The target is a carboxypeptidase-like regulatory domain-containing protein from Polyangium, possibly just one domain of it: MGKIRAAMVSLALVSIAPRAEAQDASLAGYVREAPSLRAVPAMTVRLLAPPGARQPEMLTLTNVQGQFRFSSLSPGSYMLEVLQGTHVVSREIVEVSGEATKDVIVRRVP

The starting design is a minibinder of 72 residues: SSELEKFFKFLQKEAKRIKTKEEFREQIAEYLSQSPISLEDLRKIHEELKKEAKSGSPGYEILLEVLEEIVS

Modelled complex:
Amino acid sequence: MGKIRAAMVSLALVSIAPRAEAQDASLAGYVREAPSLRAVPAMTVRLLAPPGARQPEMLTLTNVQGQFRFSSLSPGSYMLEVLQGTHVVSREIVEVSGEATKDVIVRRVP
Amino acid sequence: SSELEKFFKFLQKEAKRIKTKEEFREQIAEYLSQSPISLEDLRKIHEELKKEAKSGSPGYEILLEVLEEIVS
Repeated sequence: MGKIRAAMVSLALVSIAPRAEAQDASLAGYVREAPSLRAVPAMTVRLLAPPGARQPEMLTLTNVQGQFRFSSLSPGSYMLEVLQGTHVVSREIVEVSGEATKDVIVRRVP
Repeated sequence: SSELEKFFKFLQKEAKRIKTKEEFREQIAEYLSQSPISLEDLRKIHEELKKEAKSGSPGYEILLEVLEEIVS
């Protein structure tokens, strides 16, 4: 009796949920300002996948060393935007596969 | 959602301590550098914090102002 019930329960565990695509890529880098090349802390960094991609728009801020990092990304072509307030001060296409790096030089507005 | 709740509580806790926009941006930056967030989720957190705003809390007002700058 217990063996039959246990087997019935086990057979019900077939997953029918779609699995997310592989999300093991990352993008990291530094934001520095021209012309001094000093680190720029607390800058908003947005990462946008192409239209139709399942990757949502991601956001982070630079730390005190000017570093940013995105993890758990699907590989692909992304738009990397750095913002001062509401102003996009840098917009670049970045190819992400594996552990990608991208350093950004910005010109801050007064 | 559990990660979003952790971030929400982190923000509320820091609002009791932090007194400047600069320090708040630094703490948010440190948190998000290790746990990036979707813009959609950050907007949700901002709206939820607005709903729970308590008048007369200077740190909470600073938090709302910083988040407005980030999501706008």

Let's look at the site. It centres on a strand of the target that includes Leu59, Thr60 and Leu61. A binder loop runs alongside, with backbone-to-backbone hydrogen bonds from Ile37 to target Leu59 and from Leu39 to target Glu57. In that loop, Pro36 rests against target Thr60 and Phe70, and Ser38 against target Pro56.

The binder's helices gather around the same strand. Ala29 meets target Leu61, Leu42 meets Leu59, and Ile70 touches both. Binder Leu32 makes a backbone hydrogen bond to target Thr60, and binder Arg25 bonds to the backbone of target Ala42.

All the structures and binding effects we'll see are computed, and none has been measured. We compare each mutant with the working design, meaning the best one so far.

## Ile37→Leu

It would seem from the prediction that Ile37→Leu lowers affinity for the target. Ile37 pairs its backbone with target Leu59, and with leucine there the binder cannot be placed reliably. The two side chains are isomers, but isoleucine branches at the beta carbon, which favors an extended backbone. That preference may support the pairing, so we keep isoleucine.

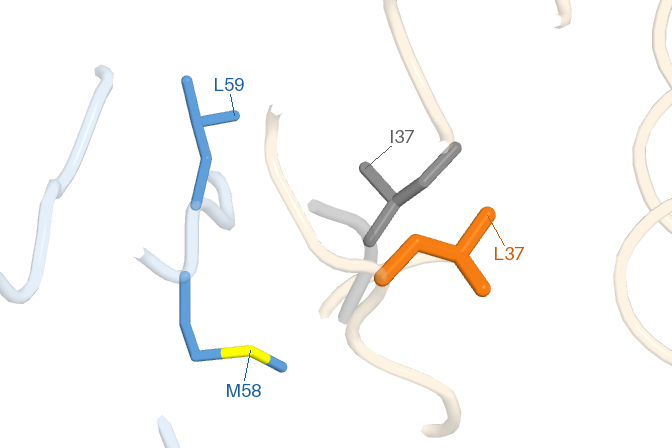
Ile37→Leu beside target Met58 and Leu59, with the old side chain in gray, the new one in orange and target residues in blue. Dashes in these pictures mark polar contacts in a single prediction; the discussion ignores those that don't recur across predictions.

## Ile37→Asn

Ile37→Asn seems, in the model, to hurt binding badly. Again, no dependable complex emerges in which to look for the bond to target Leu59. Asparagine gives up both beta branching and hydrophobic character, which could explain why it fares worse than leucine. Isoleucine stays.

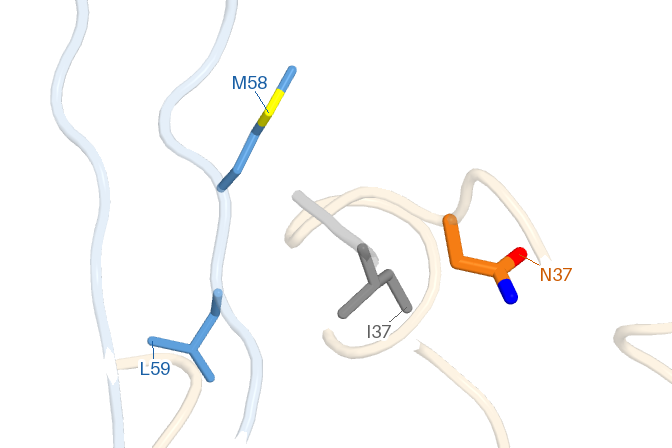
Ile37→Asn, shown with target Met58 and Leu59.

## Tyr60→Met

Build Tyr60→Met into the working design, and we get a binder predicted to be stronger. This position lies in the binder's fourth helix, and neither residue keeps up any contact with the target, so the contacts don't explain the gain. Perhaps flexible, helix-friendly methionine suits the binder's own fold. Met60 joins the working design.

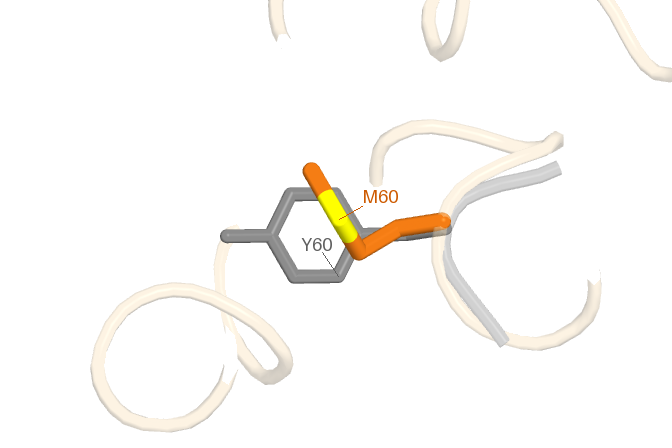
Tyr60→Met, with no target residue near enough to draw.

## Ile28→Val

The Ile28→Val mutant comes out as roughly neutral for predicted affinity. Ile28, in the second helix, only grazes target Leu61, and the shorter valine has no lasting contact at all. So slight a touch apparently contributes little. With nothing gained, we keep Ile28.

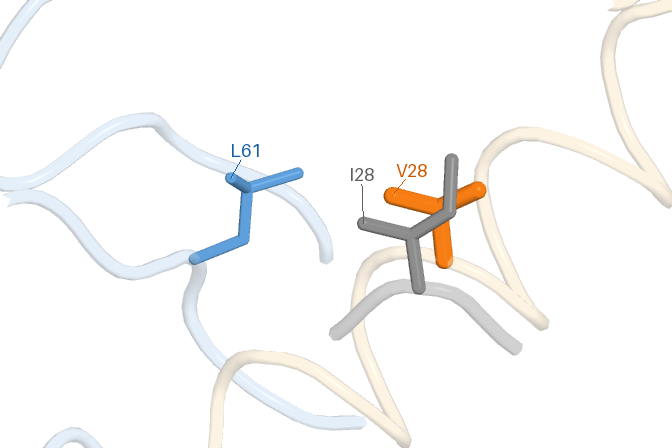
Ile28→Val near target Leu61.

## Ala29→Asn

Carrying Ala29→Asn, the binder is severely impaired in predicted binding. One step along the helix, Ala29 sets its methyl group directly against target Leu61. With asparagine, the binder's position becomes uncertain. A larger, polar group is probably hard to fit against that leucine, and we retain alanine.

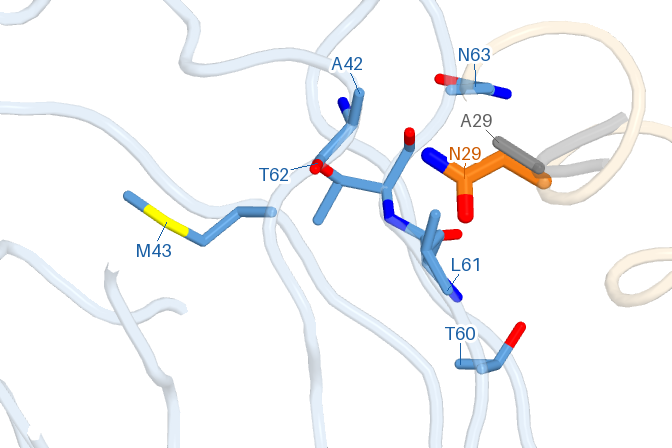
Ala29→Asn laid onto the earlier design's pose, with target Ala42, Met43, Thr60, Leu61, Thr62 and Asn63.

## Ala29→Val

Ala29→Val would appear to leave computed affinity far lower. Valine is hydrophobic, like the target Leu61 that alanine touches, yet it yields no trustworthy arrangement. Polarity alone therefore can't account for both results here. Both replacements are larger than alanine and less comfortable in a helix, suggesting a tight spot that needs a small helix former. Ala29 remains.

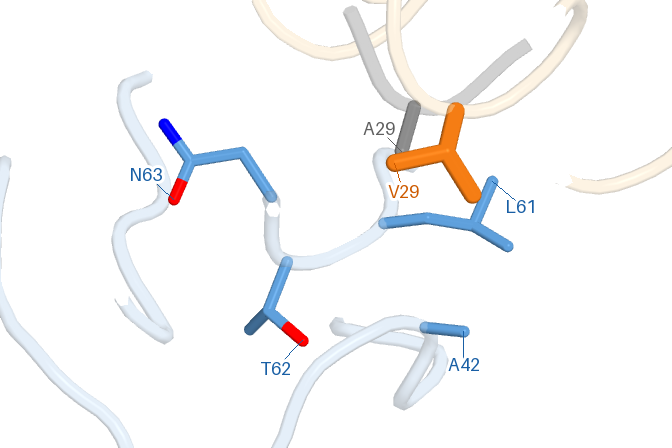
Ala29→Val among target Ala42, Leu61, Thr62 and Asn63.

## Ile70→Ser

Our reading of Ile70→Ser is a heavy predicted cost to binding. Near the end of the fourth helix, Ile70 lies against target Leu59 and Leu61, and the serine mutant has no well-defined placement. A small hydroxyl side chain is presumably poor cover for those nonpolar surfaces. We set this mutant aside.

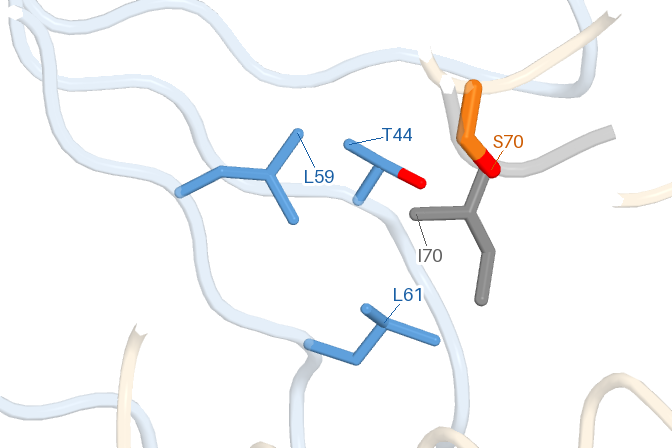
Ile70→Ser, shown with target Thr44, Leu59 and Leu61.

## Ile70→Leu

Made from the same working design, Ile70→Leu is predicted to be a much stronger binder. Where isoleucine touches target Leu59 and Leu61, leucine keeps Leu61, trades Leu59 for Thr44, and adds a backbone hydrogen bond to target Arg46.

Leucine preserves the hydrophobic bulk that serine lacks, but branches farther from the backbone and sits more easily in a helix. That may let the helix end settle against the strand bearing Thr44 and Arg46. We carry Leu70 forward with Met60.

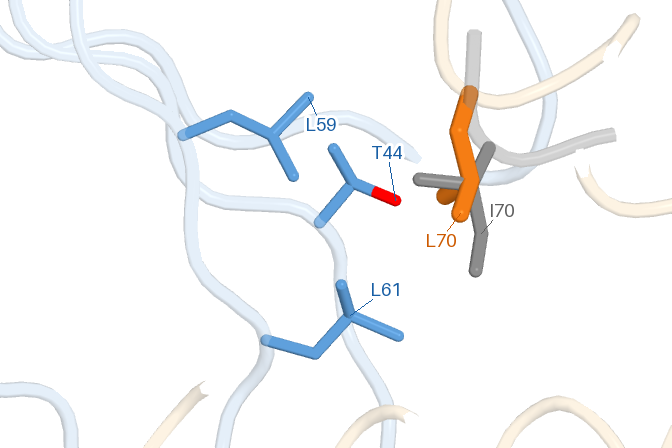
Ile70→Leu, shown with target Thr44, Leu59 and Leu61.

## Leu39→Glu

The model classes Leu39→Glu as strongly affinity-reducing. Leu39, early in the third helix, both leans on target Glu57 and pairs with its backbone. The mutant gives no reliable complex. Glutamate could in principle make the same backbone bond, but it replaces a nonpolar contact with a negative charge next to another negative charge, a likely source of trouble. Leucine stays.

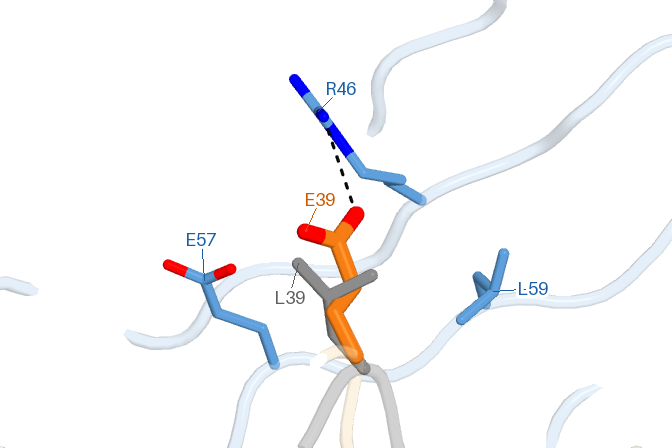
Leu39→Glu near target Arg46, Glu57 and Leu59.

## Ser72→Arg

With Ser72→Arg, predicted binding is essentially unchanged. In the working design, the binder's last residue makes a backbone hydrogen bond to target Arg46. Arginine preserves it and also reaches target Thr86. A backbone bond at a chain end can plausibly tolerate different side chains, and the extra contact brings no clear benefit. We stay with serine.

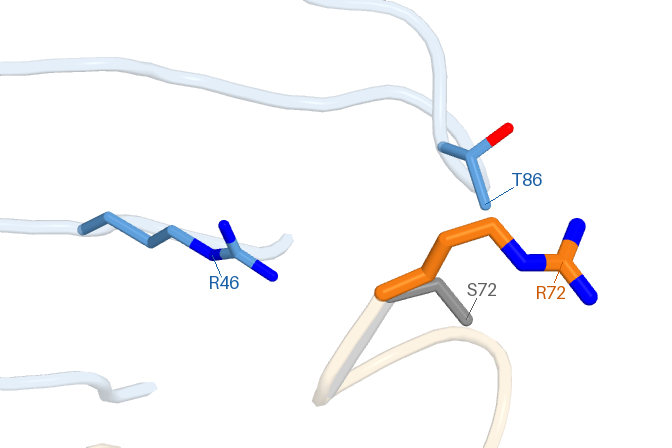
Ser72→Arg beside target Arg46 and Thr86.

## Pro36→Lys

It would seem that Pro36→Lys sharply lowers modelled affinity. The proline ring nestles against target Thr60 and Phe70, whereas the lysine mutant cannot be positioned with confidence. Proline offers a compact nonpolar surface and restrains the loop just before its backbone pairing. Long, charged lysine probably does neither job well, so Pro36 is kept.

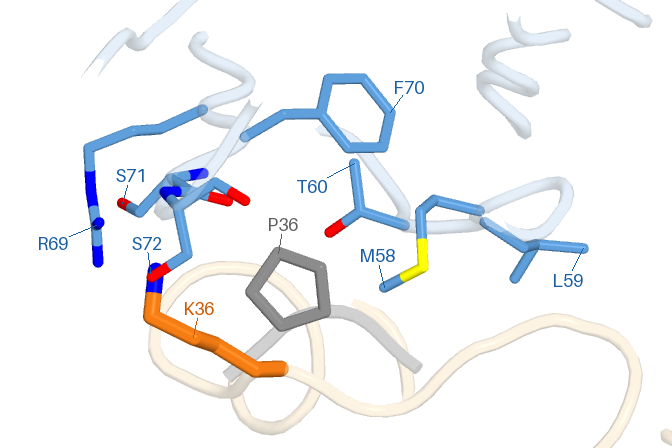
Pro36→Lys laid onto the earlier design's pose, with target Met58, Leu59, Thr60, Arg69, Phe70, Ser71 and Ser72.

## Ile37→Trp

Ile37→Trp looks very damaging to predicted binding. As with leucine and asparagine, the isoleucine's pairing with target Leu59 gives way to an uncertain complex. Tryptophan is amply hydrophobic, but bulky and without a beta branch. Together, the substitutions here suggest that side-chain shape matters even where the hydrogen bonding belongs to the backbone. We hold on to Ile37.

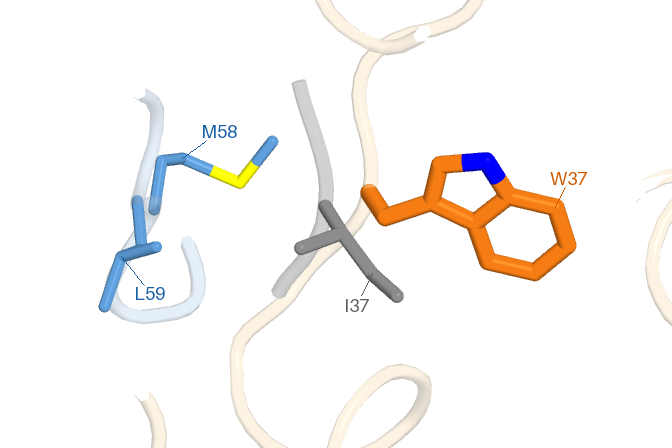
Ile37→Trp, shown with target Met58 and Leu59.

## Glu69→Phe

Put Glu69→Phe into the working design, and the computed result is a much weaker binder. Glutamate, in the fourth helix, just brushes target Gly85 and Thr86, and phenylalanine does the same. The contacts leave this loss unexplained, though an aromatic ring with little to bury against may be a liability. Glu69 stays.

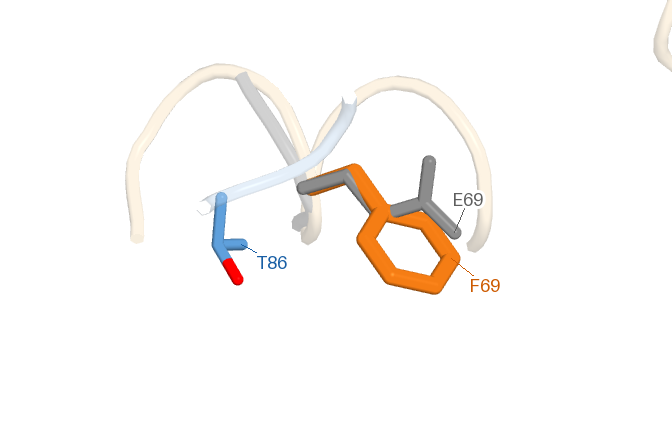
Glu69→Phe near target Thr86.

## Leu32→Pro

Leu32→Pro falls among the substitutions predicted to reduce affinity greatly. Leucine makes a backbone hydrogen bond to target Thr60, while proline has no persistent target contact. Binder Pro36 picks up target Met58, but that evidently doesn't compensate. Proline lacks an amide hydrogen and tends to break helices, so it probably distorts this part of the second helix. We keep leucine.

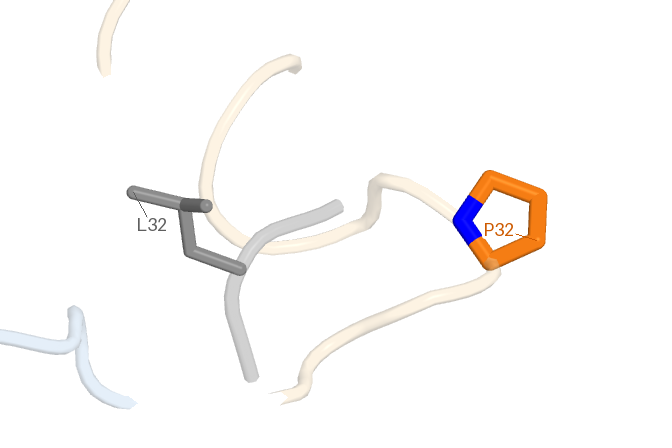
Leu32→Pro with the old binder laid onto the new pose, and no target residue close enough to draw.

## Leu42→Lys

Carrying Leu42→Lys, the binder is expected to bind far less well. Leu42 extends from the third helix to meet target Leu59, and with lysine the model finds no convincing fit. The likely problem is a charge introduced where two nonpolar side chains shield each other from water. Leu42 is retained.

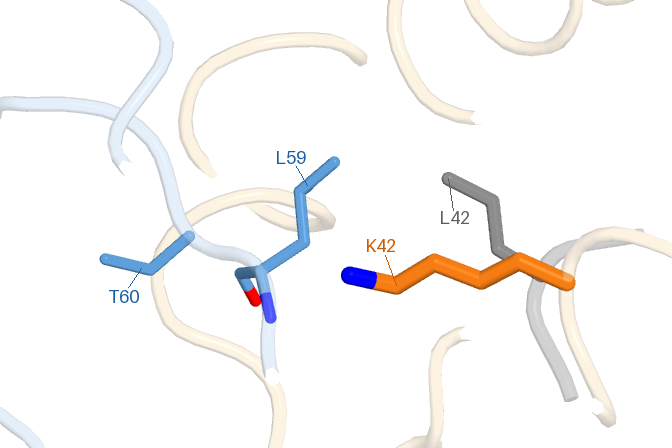
Leu42→Lys laid onto the earlier design's pose, with target Leu59 and Thr60.

## Ser38→Pro

Ser38→Pro would appear to raise predicted affinity. Serine touches target Pro56, and proline keeps that contact while adding target Met58. Elsewhere, binder Arg25 and Leu32 now lie against target Leu61.

Position 38 sits in the loop between the backbone-pairing residues Ile37 and Leu39. Here, unlike at helical position 32, proline's rigidity may hold a useful shape, while its ring suits the nonpolar neighbours. Pro38 enters the working design.

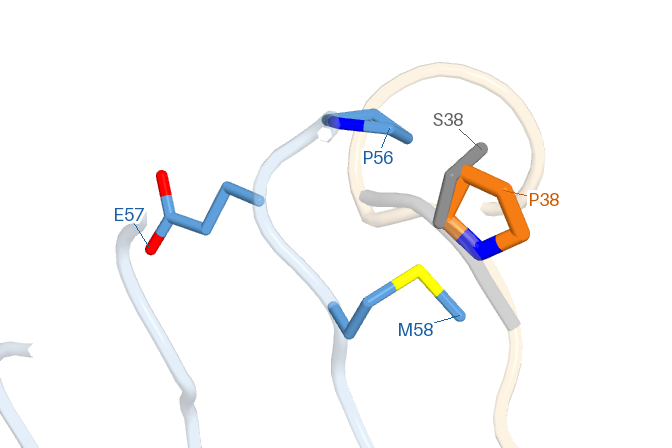
Ser38→Pro beside target Pro56, Glu57 and Met58.

## What this target wants

The best design overall carries Ser38→Pro/Tyr60→Met/Ile70→Leu. It is predicted to bind far better than the start, with a confidently modelled interface.

Here is its sequence: SSELEKFFKFLQKEAKRIKTKEEFREQIAEYLSQSPIPLEDLRKIHEELKKEAKSGSPGMEILLEVLEELVS

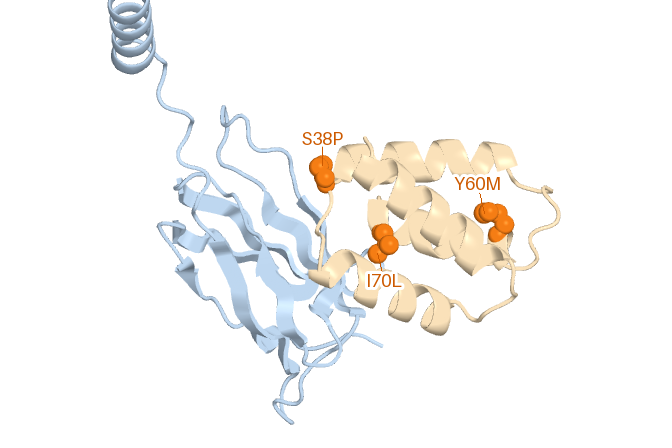
The final complex, with the target in pale blue, the binder in pale orange and the side chains that differ from the start as orange spheres.

The predictions favor a firmly shaped binder segment paired with the target's backbone at Glu57 and Leu59. That means proline at binder position 36 against target Thr60 and Phe70, beta-branched isoleucine at 37, proline at 38 against target Pro56 and Met58, and leucine at 39 against target Glu57 and Arg46.

Around that segment, they favor closely fitted nonpolar cover for target Leu59 and Leu61: a small alanine at binder position 29 and leucines at 32, 42 and 70. Leu70 gives the largest predicted gain, also reaching target Thr44 and Arg46. Binder Arg25 hydrogen-bonds to target Ala42 and Thr44, and Ser33 touches target Asn63, though neither is tested by substitution. Away from the interface, methionine is preferred to tyrosine at binder position 60, while 28 and 72 tolerate the changes tried.

The predictions argue against the charged replacements at binder positions 36, 39 and 42, extra bulk at 29, a small polar residue at 70, proline at 32 and phenylalanine at 69. They also warn against treating hydrophobic residues as interchangeable: this target is predicted to prefer isoleucine to leucine at binder position 37, and leucine to isoleucine at 70.